Q: What stands out at this site on the bacterial small ribosomal subunit protein bS6?

A: A tryptophan, whose broad ring lies on a face of β-strands among both hydrophobic and charged side chains. Every structure and every statement about binding here is a computational prediction, not a measurement.

Q: The target sequence is: MNAYELTVVLPGKITPAKKKQVLEKIESLIKTLKGKVKKIEEWGEIELAYTIKKNTTGFFLHFILELESKSGKILNSKFRLEEDIIRYLLIKGGDL

The starting nanobody is: EVQLVESGGGLVQAGGSLRLSCVASGITLSGLLMAWYRQPPGNERDWVATIRPDTPNYADSVKGRFTVSRDNAKNTLYLQMNSLEPEDTATYYCWDFVQFIWGQGTLVTVSS

Predicted starting complex, target first:
């Protein structure tokens, strides 16, 4: 188990219902990978420096996770399929 | 255009100190989650420190020796490195969690 930081960007105008659905999918996926979600921070709607998939703003979610190092490939494949995730990055990081 | 530019690296003897700077342009650093990472020669990029608006956090290997801070007036993130060891030799990068950008890095070499 290693500490990871995951930043997920959703469309800035995402509805509360879709945001909840995405959040639940992420938490479920982390549980399936036998990881732990240590902290979730909603950074909210932030203006993007460039348009991403036709969005000028993004809704930012930041996660502090514990994962096995091999989980990255699985997360990458699942996040690429998620329509409401317009950008994400998983990096090895530190604790709160 | 958004850029992060690291500087302040160099050659230093073990036990010495360096202060790294990361100057941002095109974005305002105030209130952002920022981090320092390092990549030792031939190895993967490792986390060094994160600074939330008011709270720093450090890798165990650097606790007590390194201090991350920011100067909002200068739009600059700092890493003060004290009691340097040869194992601290690496290229150091700053990271912005909002724009998903790295700087080009600054090399720190610690000789015995």
């Amino acid at each position: 188990m290693n500490a990871y930081e995951l930043t997920v960007v959703l469309p800035g105008k995402i509805t509360p219902a879709k945001k909840k659905q995405v959040l639940e999918k992420i938490e479920s996926l982390i549980k399936t990978l036998k990881g732990k979600v240590k902290k979730i921070e909603e950074w909210g709607e932030i203006e993007l420096a460039y348009t991403i998939k036709k969005n000028t703003t993004g809704f930012f979610l930041h996660f502090i996770l514990e994962l096995e190092s091999k989980s990255g490939k699985i997360l990458n494949s699942k996040f690429r399929l998620e329509e409401d995730i317009i950008r994400y990055l998983l990096i090895k990081g530190g604790d709160l | 255009e958004v850029q992060l530019v690291e500087s302040g690296g160099g050659l230093v003897q073990a036990g010495g100190s360096l202060r790294l700077s990361c100057v941002a342009s095109g974005i305002t650093l105030s209130g952002l989650l920022m981090a320092w990472y390092r990549q030792p020669p031939g190895n993967e990029r490792d986390w060094v420190a994160t600074i939330r608006p008011d709270t720093p956090n450090y890798a165990d290997s650097v606790k007590g020796r390194f201090t991350v801070s920011r100067d909002n007036a200068k739009n600059t993130l700092y890493l003060q490195m004290n009691s340097l060891e040869p194992e601290d030799t690496a290229t150091y990068y700053c990271w912005d969690f909002v724009q998903f950008i790295w700087g080009q890095g600054t090399l720190v070499t610690v000789s015995s």

Numbering sequentially along each chain, with no antibody scheme, how do they meet?

A: The target's tryptophan is W43, contacted by the binder's L33 in CDR1 and F97 and V98 in CDR3. The binder's W95 and F100 lie against target L89, its framework residues Y37 and W47 reach the stretch from I91 to G94, and its R52 in CDR2 forms a salt bridge with target E41. Each round mutates the parent, the best design so far.

Q: The first round is F97H. The binder's F97 rests against target E5, W43, H62 and I91. What does histidine do?

A: Predicted binding is reduced, and the variant has no reliable placement. A smaller, more polar ring probably fills this partly hydrophobic patch less well.

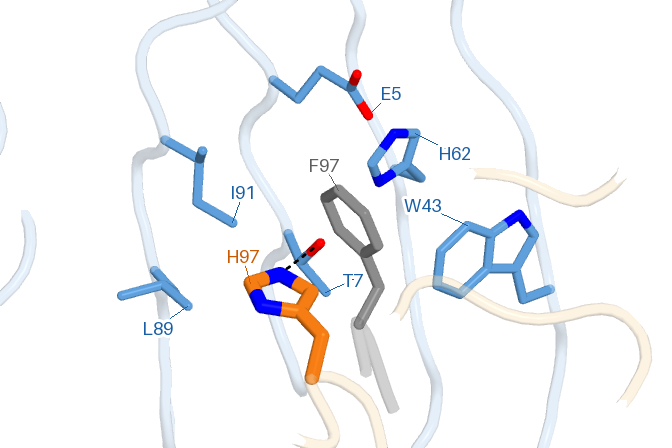
F97H near target E5, W43, H62 and I91, with the old side chain gray, the new one orange and target residues blue. Dashes in these pictures mark polar contacts in a single prediction; the text goes by what most predictions agree on, which may be fewer bonds.

Q: What about L32F with F97Y? In CDR1, L32 has no stable contact, while F97 occupies that same patch.

A: Predicted binding is improved, and this becomes the parent. The pose shifts: Y97 hydrogen-bonds to target E5 and touches T7 and W43. The binder's Y37 trades its bond to the K92 backbone for one to E5, W47 also reaches E5, and T50 meets W43, while L33 leaves H62 and V98 leaves W43. Tyrosine plausibly helps by keeping the ring and offering the carboxylate a hydroxyl. F32 has no stable contact, but the two mutations cannot be credited separately.

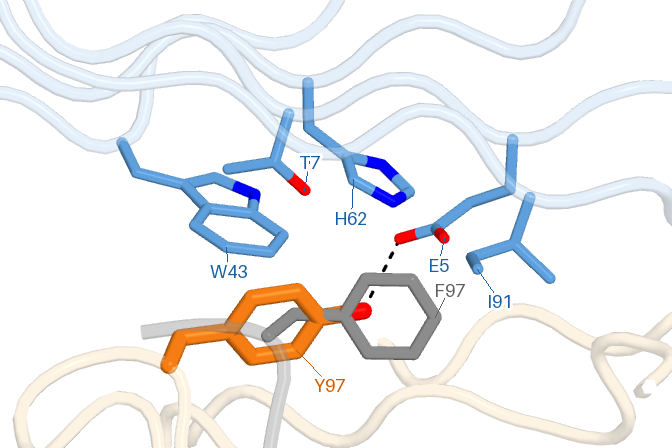
F97Y beside target E5, T7, W43 and H62.

Q: And M34Q, at a CDR1 position with no lasting target contact?

A: It gives a predicted loss, with no dependable pose. Contacts don't explain it, though this position usually points into the nanobody's core, where a polar amide could unsettle the loop.

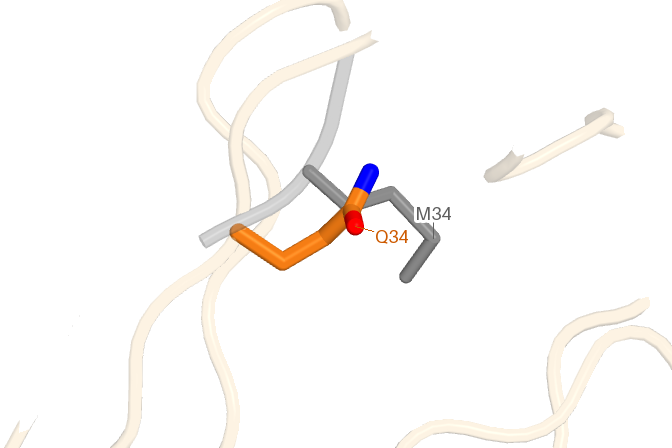
M34Q, with no target residue close enough to be drawn.

Q: The binder's T50, in CDR2, now lies against target W43. How does T50I fare?

A: Predicted binding is reduced, and the docking becomes uncertain. Isoleucine keeps threonine's branching but is larger and lacks the hydroxyl, and either difference could matter.

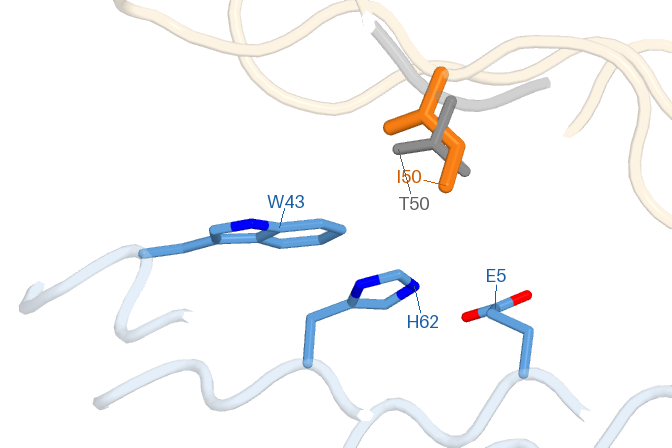
T50I near target E5, W43 and H62.

Q: In the parent, CDR2's N57 hydrogen-bonds to target K39. What comes of N57Y?

A: Predicted binding is essentially unchanged, so the parent stays. In a shifted pose, Y57 lies against E41 and W43, the binder's L33 reaches F60, W47 reaches H62, and R52 bonds to the W43 backbone. The new contacts seem only to compensate for the old arrangement.

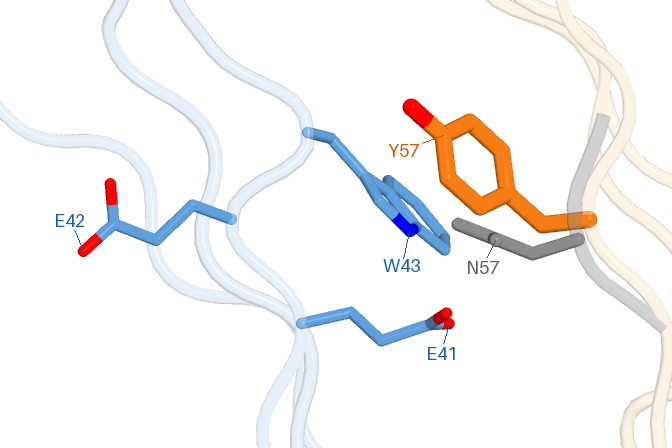
N57Y near target E41, E42 and W43, with the old binder laid onto the new pose.

Q: What if the threonine against target W43 becomes leucine, T50L?

A: The result is a predicted loss, with no trustworthy pose. Two differently shaped hydrophobic replacements both fare worse, suggesting that the position needs threonine's small size or its polarity.

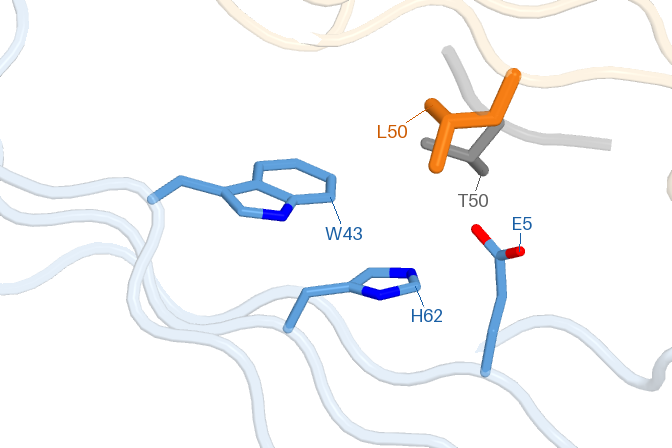
T50L near target E5, W43 and H62.

Q: Next come L29K and Q99N together. L29 in CDR1 holds no steady contact, and Q99 in CDR3 only grazes target A49 and Y50. What is the effect?

A: The pair leaves predicted binding about the same, and neither is kept. K29 forms a salt bridge with target E47, N99 rests on A49, and the binder's F100 picks up V9. Its R52, however, comes close to the similarly charged target K39. Favorable and unfavorable effects may cancel.

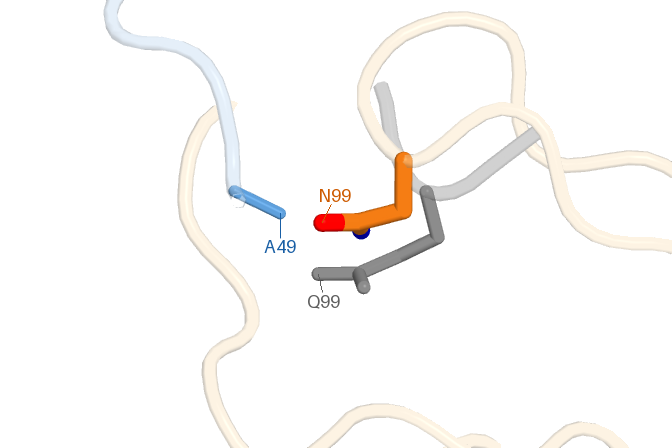
Q99N beside target A49.

Q: The parent's R52 leans on target W43. What happens with R52Y?

A: There is a large predicted loss, and no convincing pose emerges. A stiff, bulky ring may be harder to accommodate beside the tryptophan than a flexible arginine.

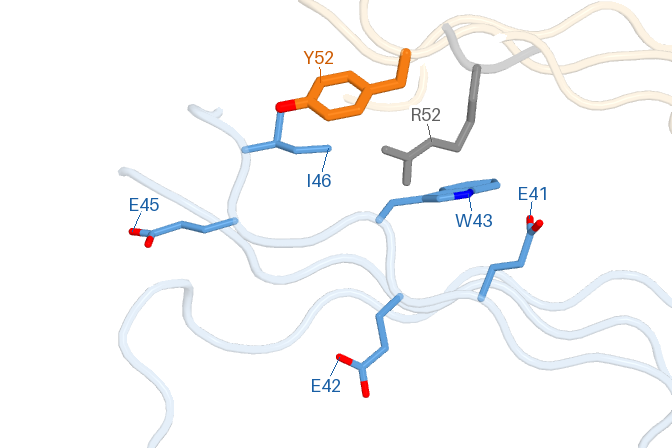
R52Y near target E41, W43 and I46.

Q: And R52G, which removes that side chain from W43 altogether?

A: Predicted binding is greatly improved, making this the new parent. G52 hardly touches W43, but the binder's P53 now settles against it and T50 reaches H62. Removing the side chain probably lets CDR2 lie closer to the strands, and glycine's backbone freedom may help. The gain comes even though the binder's D54 approaches target E41, another negative charge.

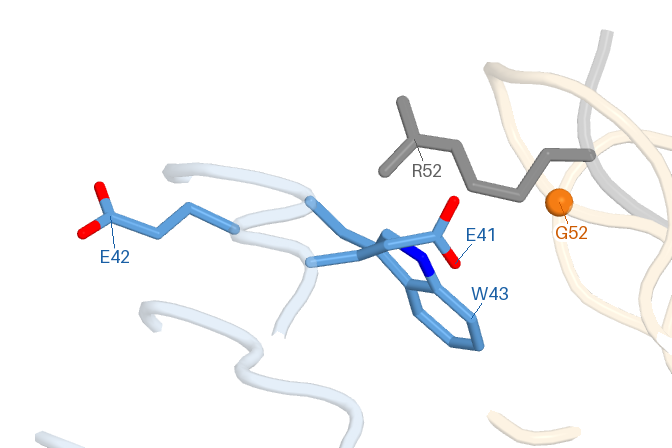
R52G beside target E41, E42 and W43.

Q: Take D54Y with Y97I. D54 sits near that glutamate, and Y97 bonds to target E5 while touching T7, W43 and H62. How does the pair do?

A: Predicted binding falls sharply, with no reliable placement. Losing the ring and hydroxyl at 97 is a plausible cause, but a tyrosine at 54 could also crowd CDR2. The pair cannot tell us whether removing the charge alone would help.

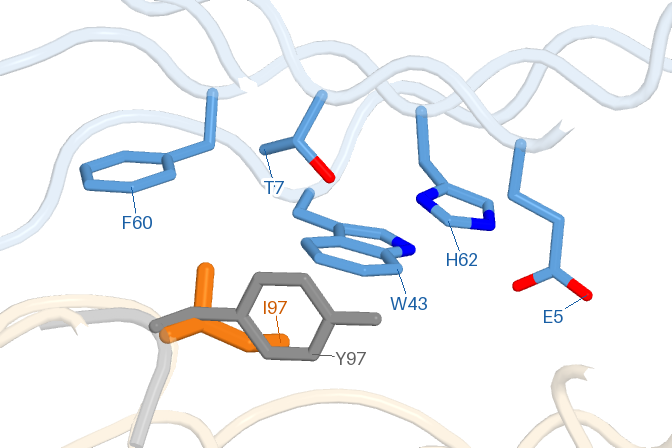
Y97I near target E5, T7, W43 and H62.

Q: What does L29K do alone, with L29 still making no stable contact?

A: It brings a predicted gain and joins the parent. K29 lies against target E47 and forms a salt bridge, while the binder's L33 loses contact with I46. The charge pair is the likely benefit. Its earlier neutral result came with Q99N and with arginine still at 52, and either might have masked it.

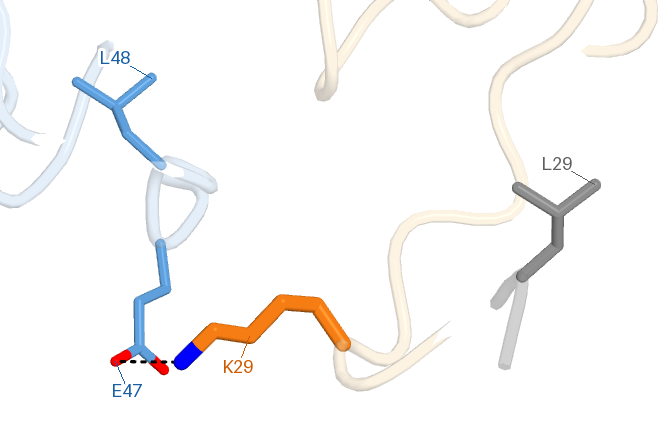
L29K near target E47 and L48, with the old binder laid onto the new pose.

Q: CDR3's V98 just brushes target I46, E47, A49 and F60. How about V98I?

A: Predicted binding holds level, and the parent stays. I98 rests against I46 and L48, but the binder's K29 loses its close packing with E47, so one contact may be traded for another.

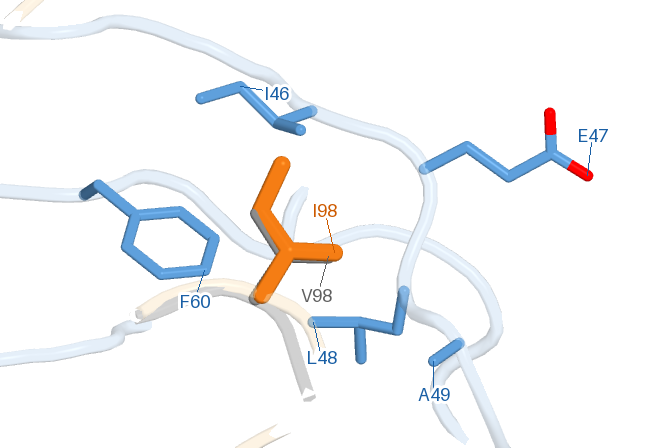
V98I among target I46, E47, L48, A49 and F60.

Q: Y97D replaces the tyrosine that bonds to target E5 and touches T7, W43 and H62. What follows?

A: A large predicted loss, with the pose left unresolved. Aspartate removes the ring and would put a negative charge near E5, probably harming both packing and electrostatics.

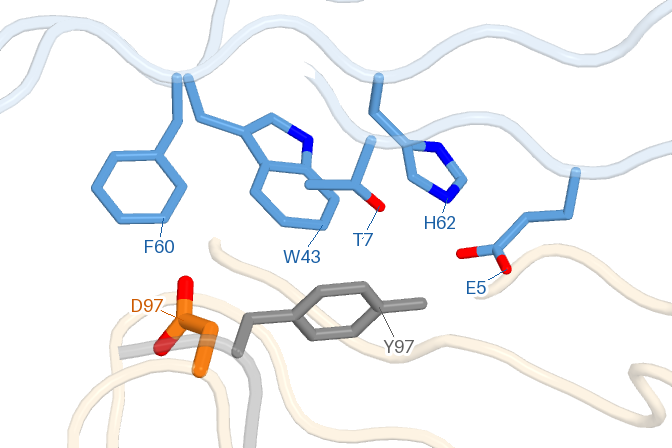
Y97D near target E5, T7, W43 and H62, with the variant laid onto the earlier design's pose.

Q: What about T28V, where the CDR1 threonine has no regular target contact?

A: Predicted binding is unchanged, and it is not kept. V28 finds no partner either, and neighboring K29 loses its packing against target E47 at no evident cost.

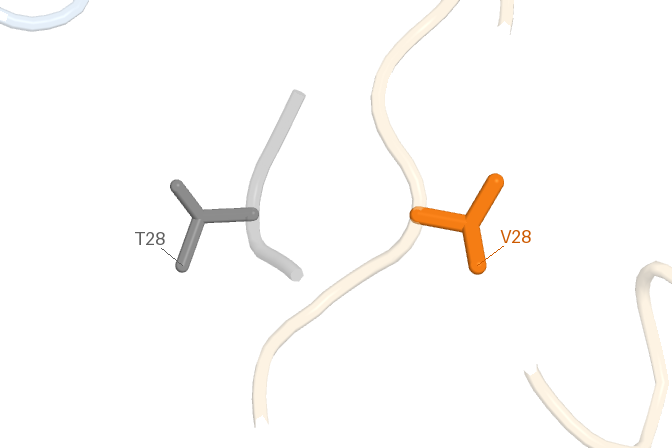
T28V, with the old binder laid onto the new pose and no target residue near enough to draw.

Q: Suppose T28V and V98I are combined, one away from the target and the other at the edge of I46, E47, A49 and F60?

A: Again there is no clear predicted change, so the parent stands. I98 touches target I46 and V28 remains out of contact. These two neutral mutations show no synergy.

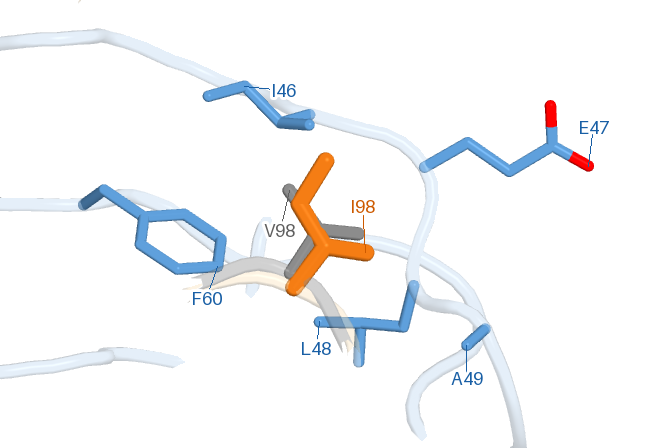
V98I beside target I46, E47, L48, A49 and F60.

Q: Now G52R with V98I. G52 is scarcely in contact with target W43, and V98 skims the patch around I46. What results?

A: Predicted binding is greatly reduced. R52 touches W43 and forms a salt bridge with E41, and I98 meets I46. But the binder's T50 leaves H62, P53 leaves W43, and D54 moves away from E41. Since V98I alone is neutral, arginine is the likely cause, apparently holding CDR2 off the surface at a cost its salt bridge cannot repay.

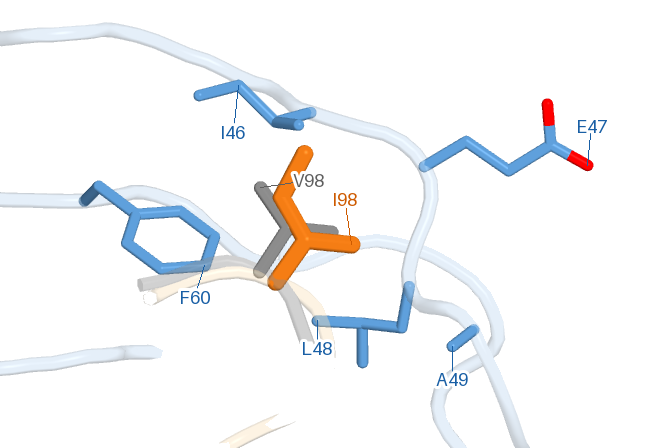
V98I near target I46, L48 and F60.

Q: How does V98W fare, given the valine's light contact with target I46, E47, A49 and F60?

A: It produces a large predicted loss, and the variant finds no settled pose. There seems to be room for isoleucine's extra carbon, but probably not for tryptophan's rigid double ring.

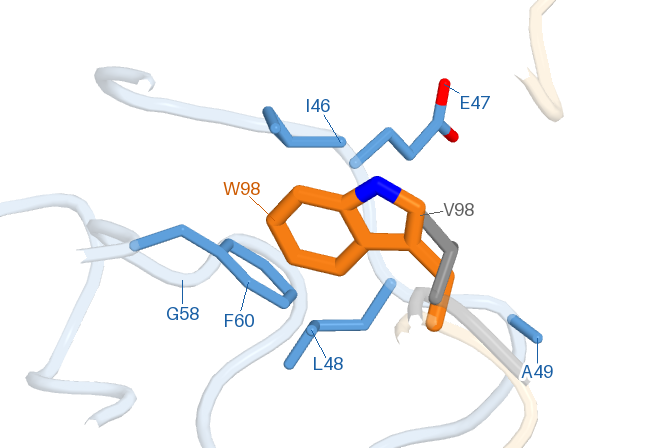
V98W near target I46, E47, L48, A49 and F60, with the variant laid onto the earlier design's pose.

Q: And L33A with G52R? The binder's L33 lies against target W43, which G52 only grazes.

A: This is a large predicted loss, and the pose shifts. A33, R52 and F32 all touch W43, and R52 pairs with E41 but also nears the positive K39. The binder's W47 slides to G94 and D95, giving up E5, I64 and its backbone bond with K92. The result fits the apparent cost of arginine at 52, though alanine's share is unknown.

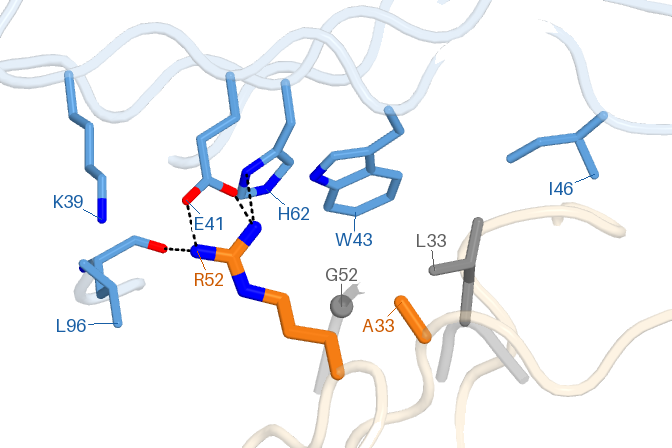
G52R and L33A near target K39, E41, W43 and H62.

Q: Which design is best overall?

A: The one carrying L29K, L32F, R52G and F97Y. Its predicted binding is greatly improved over the start, although the modelled interface is only moderately certain.

Its sequence is: EVQLVESGGGLVQAGGSLRLSCVASGITKSGFLMAWYRQPPGNERDWVATIGPDTPNYADSVKGRFTVSRDNAKNTLYLQMNSLEPEDTATYYCWDYVQFIWGQGTLVTVSS

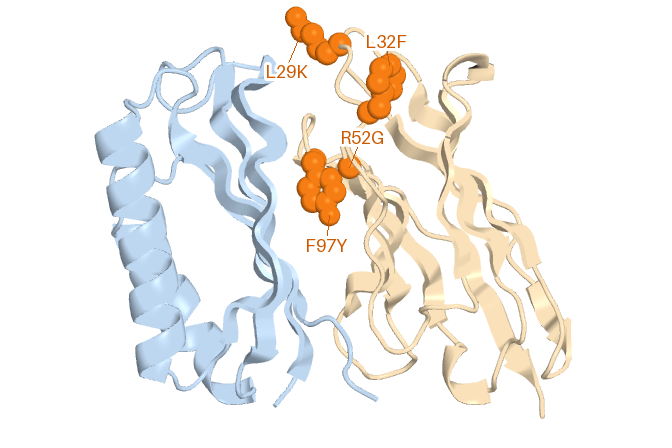
The whole final complex, with the target pale blue, the binder pale orange and the side chains that differ from the start as orange spheres.

Q: What does this target want from a binder?

A: The predictions favor a close fit around target W43, made by the binder's L33, T50, P53 and Y97. At 97 they favor tyrosine, whose ring covers T7, W43 and H62 while it hydrogen-bonds to E5. CDR2 does best with glycine at 52 and threonine at 50, and a lysine at 29 can pair with target E47.

Around that center, the binder's Y37 also bonds to E5, W47 covers I64 and I91, W95 and W102 lie on L89, and F100 meets V9 and R87. Its N57 bonds to K39 and E41, and D60 pairs with K38. Of these, only N57 is varied, so their individual importance is unknown.

The predictions disfavor arginine or tyrosine at 52, larger hydrophobic residues at 50, histidine or aspartate at 97, glutamine at 34, and tryptophan at 98, where valine and isoleucine serve equally well. An added contact, even a salt bridge, appears to help only when the rest of the binder can still lie close to the strands.